# Mutations at the interface between a minibinder and a Chitinophaga deacetylase

## The target surface

The surface covered by the binder consisted mostly of loops, which presented a mix of aromatic, aliphatic and charged side chains. It belonged to a Chitinophaga peptidoglycan/xylan/chitin deacetylase of the PgdA/CDA1 family, and the sequence used may represent one domain of that protein.

Target sequence: MKQILLTVLYLLGSLSAVCQQGTEIKEIPVLCYHHIYEGTNEKNDLLHISVAQFEQQLQALAANGYQSITPDILAAYLQGQAVLPTHPVLITFDDSHATHYTLAAPALKHFGFTGVFFVMTVTINKAGYLSAQQISSLATAGHFIGCHTWDHQPLMKGSINWHQQLNKPKSELEQLTGKPVISLAYPYGIWDSTAIAEVKAVGFKAAFQLNKAPDKEYPIYTIRRLMVSGAWSGTYLIGKMETVFSH

Starting 64-residue minibinder: MTPEEGKEKFERLVKETNSKLKVSVSIDEESQELIVYDANGKKIADIDATDEEEIEQFVAMMSA

Here is the predicted structure of the unmutated complex.
Amino acid sequence: MKQILLTVLYLLGSLSAVCQQGTEIKEIPVLCYHHIYEGTNEKNDLLHISVAQFEQQLQALAANGYQSITPDILAAYLQGQAVLPTHPVLITFDDSHATHYTLAAPALKHFGFTGVFFVMTVTINKAGYLSAQQISSLATAGHFIGCHTWDHQPLMKGSINWHQQLNKPKSELEQLTGKPVISLAYPYGIWDSTAIAEVKAVGFKAAFQLNKAPDKEYPIYTIRRLMVSGAWSGTYLIGKMETVFSH
Amino acid sequence: MTPEEGKEKFERLVKETNSKLKVSVSIDEESQELIVYDANGKKIADIDATDEEEIEQFVAMMSA
């Protein structure tokens, strides 16, 4: 499967030779982290990473010349409207864990990265999850807040209350941060054509799934993410990113 | 591993989750894939029944 951006803005013949820096829109590495924890590495798996291993993975990104980008810059690039650094990466976090603020954000800052934090609004101010103040602080520090629905319901057609799952959470997060919330992460990476249509209608500019190839018709609303294992060394992470996204 | 062993592994790992995404699975004899269904019987995924890493990744996704 080719990149999610098969609709290359430069398919017009006269522009192909001019766009040396953006000749072909390439799939950009997007990382998906879940739970960050403090402790030893015994619990590291596809959903859990110790802060020590997370720092080793960030160190590997920095050592290999990766620069974090933002969801608005990614969306602009996918539309042929921006140029990216040589080794761009979007670093994302799901499920609104409080350790995204207490552990992940300080580590990101240490290595000069910014992240995107996808928040389930039902969790705001609940024990173990981000508080409203922590969400606001992440945004003030230069990170981006994204929507992870209200309560992590799979977004498949049927009995979905789209206003409750999309409109209201988007508006609430925008009020908390004072900034547009332009991106959504699909719970479980699950979507159908109805979900895409509703996500577009609400006003999101990009939406992220998990490991599946982007949909050919709606690549910007099905952006692939690599679920990062806490068991991976930094070297392994770099190799995995190159394997998944280099084509 | 055999498709039957893959199905057994999938079911064991799913039992260990506490996900809102409730699933069942069958083996498609023609494709040798695990076909994953939601609680309403709608197909939501195909998984290579012999690929241990793909099975583990899908079950991890159910907790994501």
């Amino acid at each position: 499967m080719k990149q999610i951006l098969l609709t290359v803005l430069y398919l017009l013949g006269s522009l192909s030779a001019v766009c040396q820096q953006g000749t072909e829109i390439k799939e950009i590495p997007v990382l998906c982290y879940h739970h960050i924890y403090e402790g030893t590495n015994e619990k590291n798996d596809l959903l859990h990473i110790s802060v020590a291993q997370f720092e080793q993975q960030l160190q590997a990104l920095a050592a290999n010349g990766y620069q974090s980008i933002t969801p608005d810059i990614l969306a602009a690039y996918l539309q042929g409207q921006a140029v990216l650094p040589t080794h761009p990466v979007l670093i994302t976090f799901d499920d609104s864990h409080a350790t995204h603020y207490t552990l992940a954000a300080p580590a990101l800052k240490h290595f000069g990265f910014t992240g995107v934090f996808f928040v389930m609004t039902v969790t705001i101010n609940k024990a173990g999850y981000l508080s409203a103040q922590q969400i606001s602080s992440l945004a003030t520090a230069g990170h981006f807040i994204g929507c992870h629905t209200w309560d992590h319901q799979p977004l498949m057609k049927g009995s979905i209350n789209w206003h409750q799952q999309l409109n209201k959470p988007k508006s609430e997060l925008e009020q908390l941060t004072g900034k547009p919330v332009i991106s959504l992460a699909y719970p479980y990476g699950i979507w159908d054509s109805t979900a895409i249509a509703e996500v577009k209608a609400v006003g999101f500019k990009a939406a992220f799934q998990l490991n599946k190839a982007p949909d050919k018709e709606y690549p910007i609303y099905t952006i692939r993410r690599l679920m990062v294992s806490g068991a991976w060394s930094g070297t392994y992470l770099i190799g995995k990113m190159e394997t998944v996204f280099s084509h | 591993m055999t498709p039957e062993e893959g199905k057994e592994k999938f079911e064991r790992l799913v039992k260990e989750t506490n996900s809102k995404l409730k699933v069942s699975v069958s083996i498609d004899e023609e494709s040798q894939e695990l076909i994953v269904y939601d609680a309403n019987g709608k197909k939501i995924a195909d998984i290579d029944a012999t690929d241990e890493e793909e099975i583990e990744q899908f079950v991890a996704m159910m907790s994501a």

All structures and binding effects described here were computed, not measured. Each design was made from the baseline, meaning the best design up to that point. Residues belong to the binder unless identified as the target's.

## Helix 2 and the chain end

The complex carrying M62->E in helix 2 and A64->F at the C-terminus was predicted to bind less tightly than the starting design. Neither binder could be placed reliably on the target, so contacts did not explain the loss.

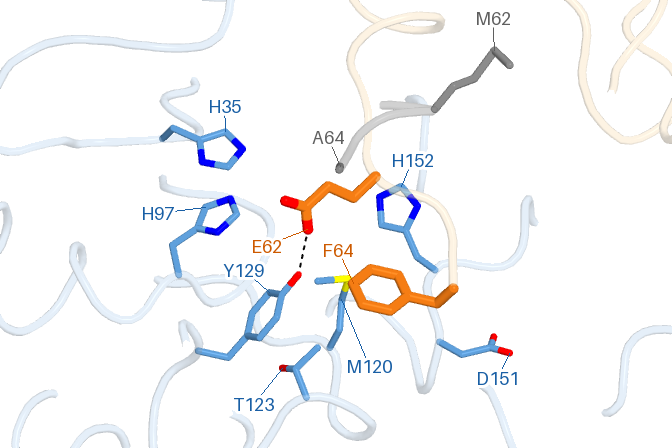
M62->E and A64->F near target H35, H97, Y129 and H152, with the old binder laid onto the new pose, old side chains in gray, new ones in orange and target residues in blue. In every panel, a dashed line is a polar contact in that particular model; the text counts only contacts that most of the models share.

Binding was next evaluated for A60->M in helix 2, which hurt predicted affinity. The position of the binder remained uncertain, as did the surroundings of the longer side chain.

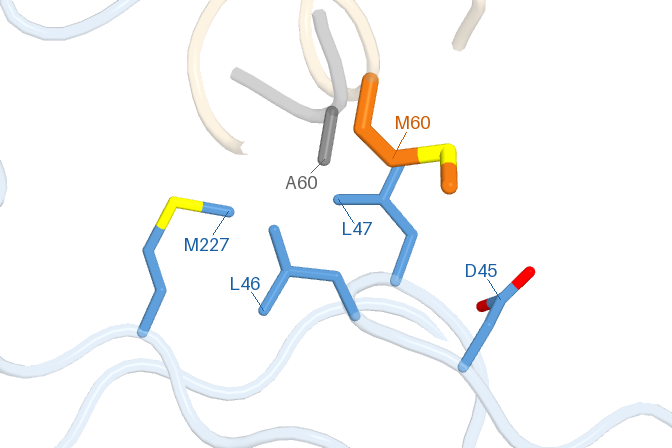
A60->M with target D45, L46, L47 and M227.

K20->F in a loop and E53->Y in helix 2, applied together, yielded a looser binder in the prediction. Both exchanged a charge for an aromatic ring, but no dependable binding geometry emerged to show which mattered.

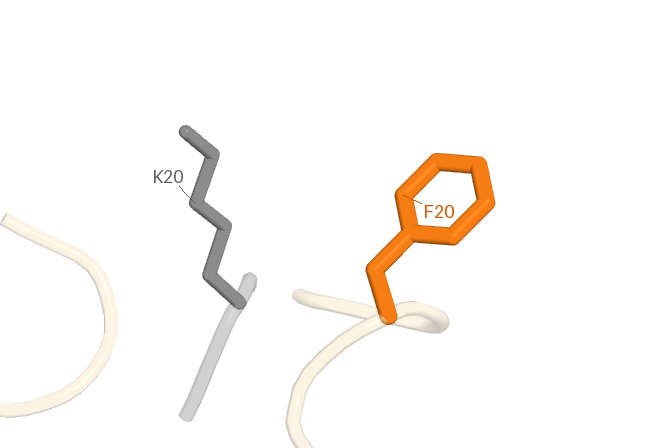
K20->F, with the old binder laid onto the new pose and no target residue close enough to draw.

A64->K seemed to leave predicted affinity about intact. A lysine at the chain end did not settle where the binder sat, and it was not kept.

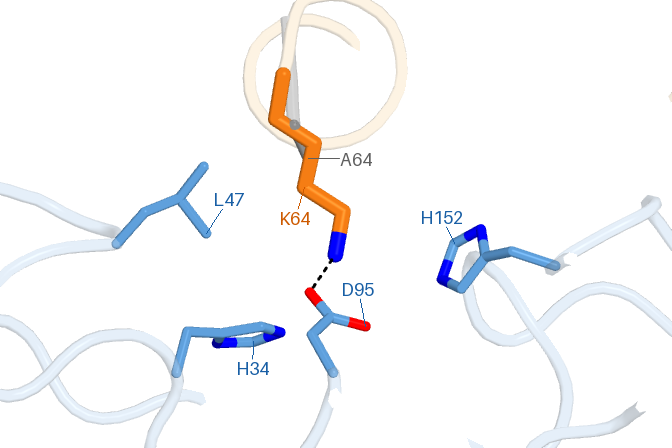
A64->K near target H34, L47, D95 and H152, with the old binder laid onto the new pose.

Computed affinity following A64->Y also turned out roughly unchanged. This design did adopt a defined pose, in which the tyrosine lay against target L47 and H48 and hydrogen-bonded to target H97. These contacts brought no clear advantage, and the starting design remained the baseline.

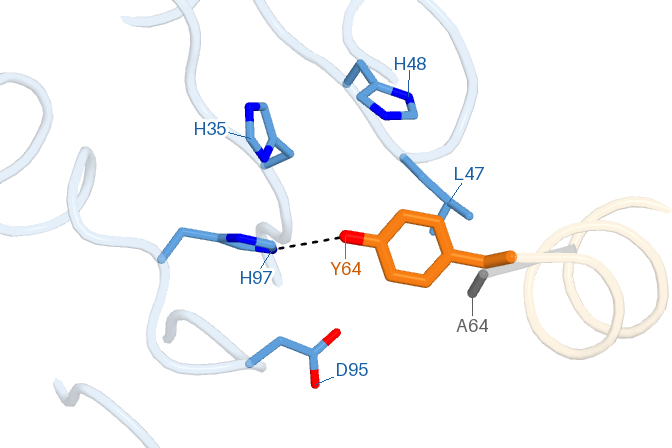
A64->Y near target L47, H48 and H97, with the old binder laid onto the new pose.

## Strand 1 and the binder loops

Predicted affinity for the I27->L variant, altered in strand 1, went up. The binder now had a well-defined placement, although L27 made no lasting contact with the target. Moving the side-chain branch away from the backbone may have improved the binder's own packing. This design became the baseline.

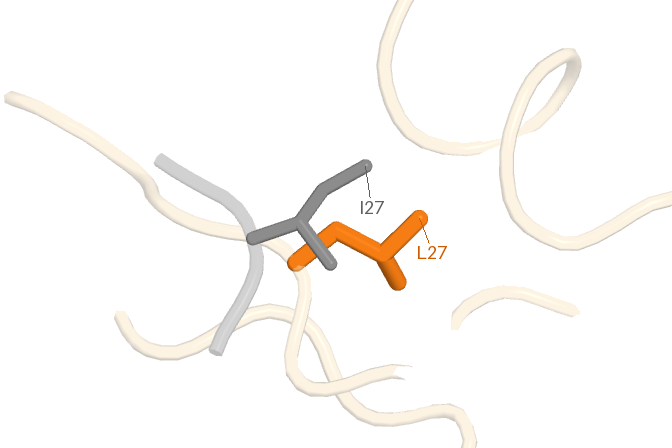
I27->L, with no target residue close enough to draw.

With the loop mutations L21->F and D38->E, the modelled complex bound less tightly than the baseline. L21 had nestled against target P154, Y188 and I190, and D38 against target M156, whereas the variant lacked a reliable pose. Either larger side chain may have crowded this mostly hydrophobic patch.

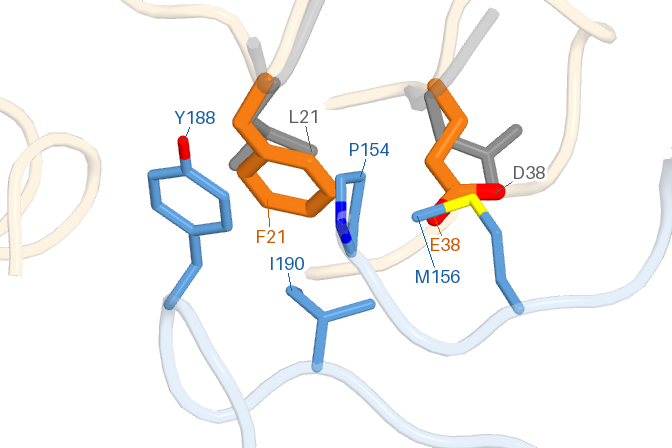
L21->F and D38->E laid onto the earlier design's pose, near target P154, M156, Y188 and I190.

Pairing the loop mutation S19->K with E56->Y in helix 2 hurt predicted binding severely. S19 had only grazed target Y188, and E56 had no persistent partner on the target. Such sparse contacts did not account for the size of the loss or for the variant's uncertain placement.

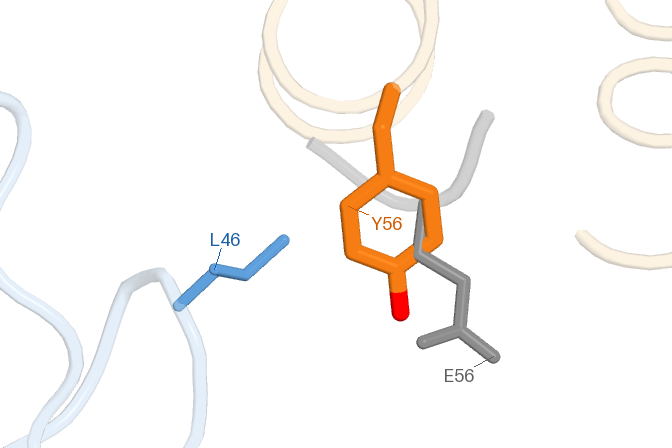
E56->Y with target L46.

S19->W with A60->V yielded a far looser modelled binder, with no settled orientation. The small S19 and A60 had sat beside target Y188 and against target L46, respectively. An indole may have been too bulky for the first site, and β-branched valine is less favorable in a helix than alanine.

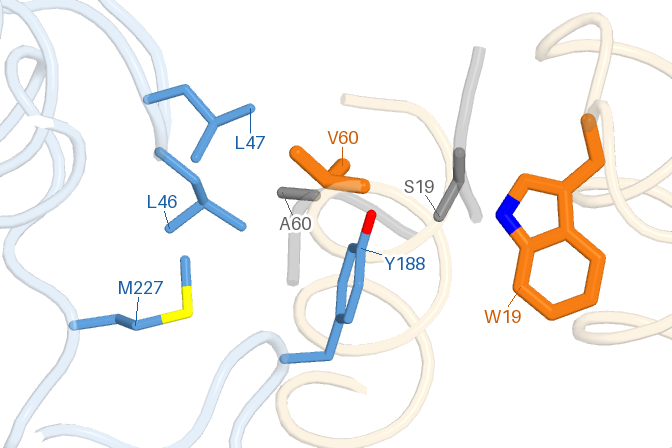
S19->W and A60->V with target L46, L47, Y188 and M227.

S19->V, combined with S63->M in helix 2, seemed to diminish predicted affinity. In the baseline, S19 had brushed target Y188 and S63 had brushed target L47 and D95. Their larger, nonpolar replacements left the pose unresolved, so at least one of these sites may prefer a small polar residue.

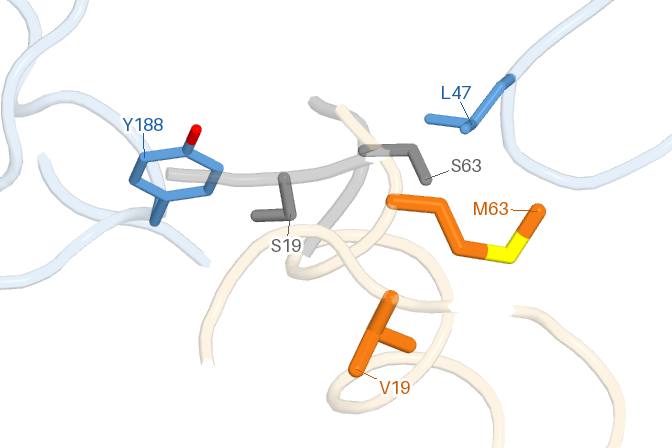
S19->V and S63->M with target L47 and Y188.

Computed affinity following L21->Y and A64->I turned out lower. L21 had occupied the patch around target Y188, while A64 had rested on target H34 and hydrogen-bonded through its backbone to target H152. The variant could not be positioned with confidence. Added bulk at either site was a possible cause.

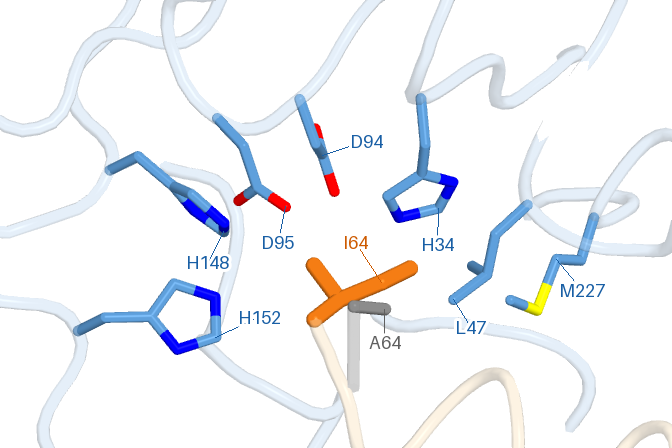
A64->I laid onto the earlier design's pose, near target H34, D94, D95, H148 and H152.

## The face of helix 2

Predicted affinity for the S63->P variant went down sharply. The serine's light contacts with target L47 and D95 gave way to an undefined binding geometry. Proline lacks the amide hydrogen used in helical hydrogen bonds, so it may have distorted the end of helix 2 and displaced the neighboring A64.

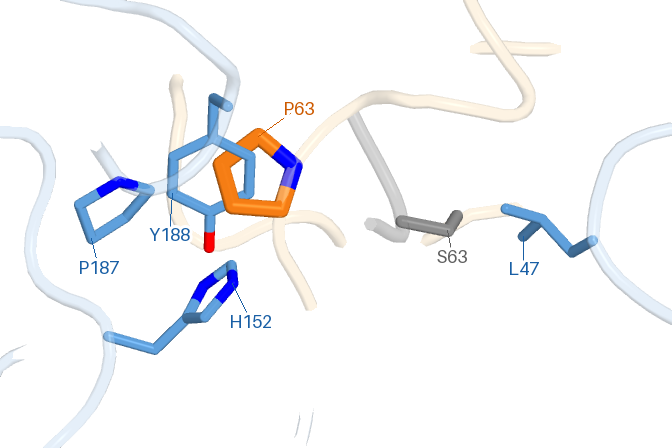
S63->P laid onto the earlier design's pose, near target L47, H152, P187 and Y188.

The complex with M61->Y and S63->I was predicted to bind much less tightly than the baseline. M61 had lain against target Y188 and L210, with S63 at the fringe of the interface, and the variant had no trustworthy pose. A rigid ring may have fitted poorly where flexible methionine could adapt, although the isoleucine could equally have been responsible.

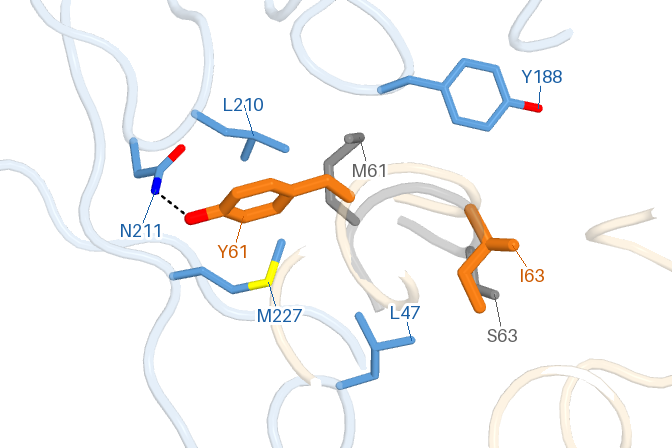
M61->Y and S63->I with target L47, Y188, L210, N211 and M227.

Binding was then evaluated for T17->S in helix 1 with Q57->V in helix 2, which together helped predicted affinity. Position 17 had no steady contact with the target before or after. V57 kept the glutamine's contact with target L46 and added one with target N211. Elsewhere, E53 gained a salt bridge to target K240, while K20 lost its salt bridge to target D151 and its hydrogen bonds to target D151 and Y188. A compact nonpolar residue at position 57 may have seated the helix better, but neither mutation was tested alone. Both joined L27 in the baseline.

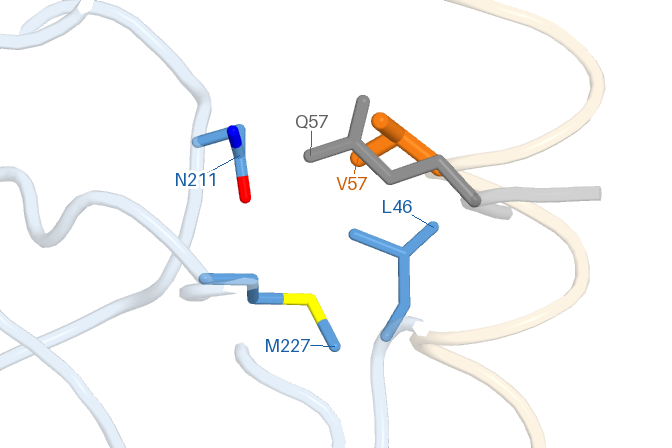
Q57->V with target L46, N211 and M227.

A60->M, applied to this new baseline, yielded a far looser binder in the prediction. Alanine had fitted against target L46, whereas methionine left the binder without a clear placement. Every design that enlarged position 60 fared worse, suggesting room for little more than a methyl group.

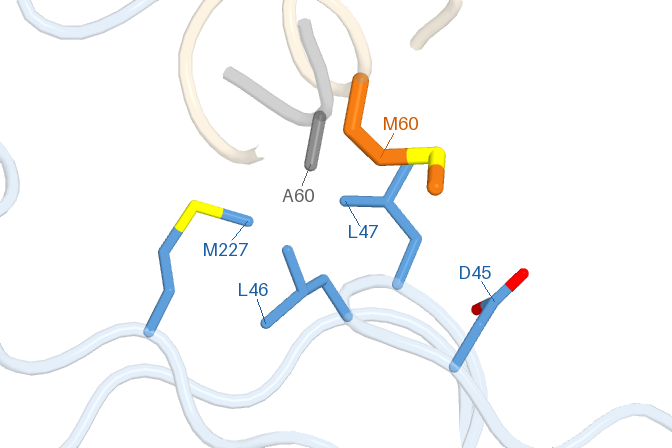
A60->M with target D45, L46, L47 and M227.

## Position 62 and its surroundings

M62->Y with A64->Y seemed to diminish predicted affinity. M62 had scarcely reached target Y188, and Y62 pressed against both target Y188 and I190. Y64, however, gave up the alanine's contact with target H34 and its backbone hydrogen bond to target H152, and only skimmed target H35 and L47.

The binder also shifted. K42 gained a hydrogen bond to the backbone of target K157, E54 met target K212, and V57 met target L210, while L21 parted from target Y188 and I44 from target M156. The new contacts apparently did not compensate for those lost, and the baseline was retained.

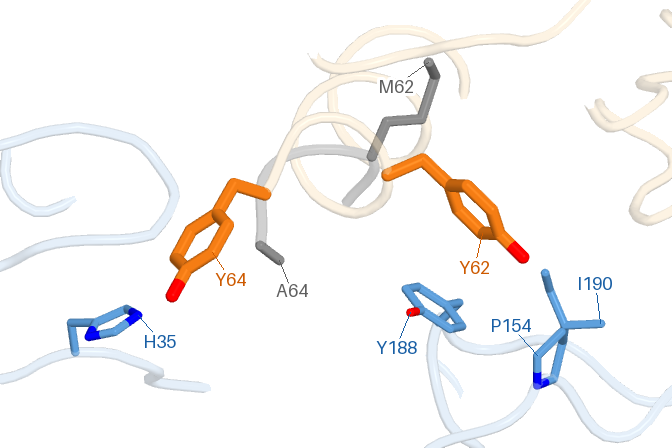
M62->Y and A64->Y near target H35, P154, Y188 and I190, with the old binder laid onto the new pose.

Computed affinity following S31->T in a loop and M62->L turned out much higher. T31, like the serine, had no stable target contact, and L62 met target Y188 as lightly as methionine had. The contact gained was elsewhere, between K20 and target Y188, and hardly explained so large an effect. Leucine favors helices and is less flexible than methionine, so it may have steadied the binder, but its contribution could not be separated from that of T31. Both mutations were kept.

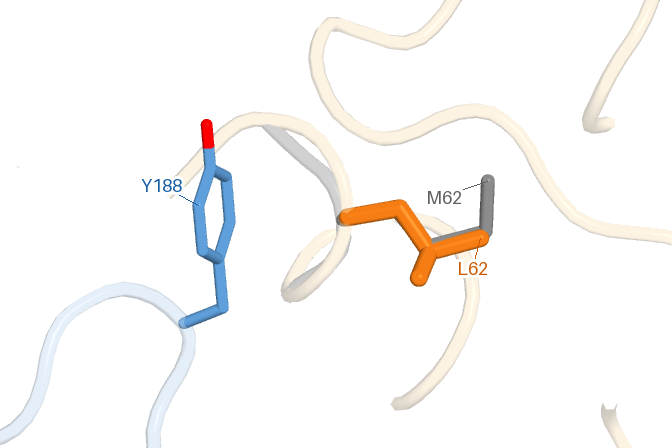
M62->L with target Y188.

## The whole interface

The best design combined T17->S, I27->L, S31->T, Q57->V and M62->L. It was predicted to bind far better than the starting design, and its interface was modelled with confidence.

Final sequence: MTPEEGKEKFERLVKESNSKLKVSVSLDEETQELIVYDANGKKIADIDATDEEEIEVFVAMLSA

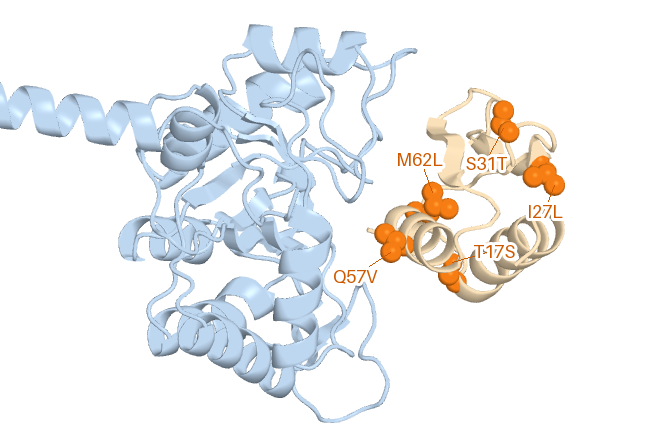
The final complex, with the target in pale blue, the binder in pale orange and side chains that differ from the start as orange spheres.

The predictions favored a largely nonpolar face on helix 2, with compact V57 against target L46 and N211, small A60 against target L46, and flexible M61 against target L210 and M227. Just beyond the helix, A64 contacted target H34 and offered its backbone to target H152. A second contact area placed K20 and aliphatic L21 on target Y188, and K42 and aliphatic I44 on target M156. Complementary charges completed the interface, pairing K42 with target D192 and E53 with target K240.

The predictions also favored conservative changes at positions with little or no target contact, most clearly leucine at 27. They disfavored methionine at 60 and proline at 63, each tested alone. Larger residues at 19, 21 and 61, and bulky ones at 63, appeared only in losing pairs and so merit caution on weaker evidence. At 64, lysine and tyrosine were neutral in the starting design, but pairs that enlarged this residue lost ground once alanine had settled against the target. Overall, the modelled surface was best matched by small or aliphatic side chains supported by salt bridges, and no design that added an aromatic ring improved on its baseline.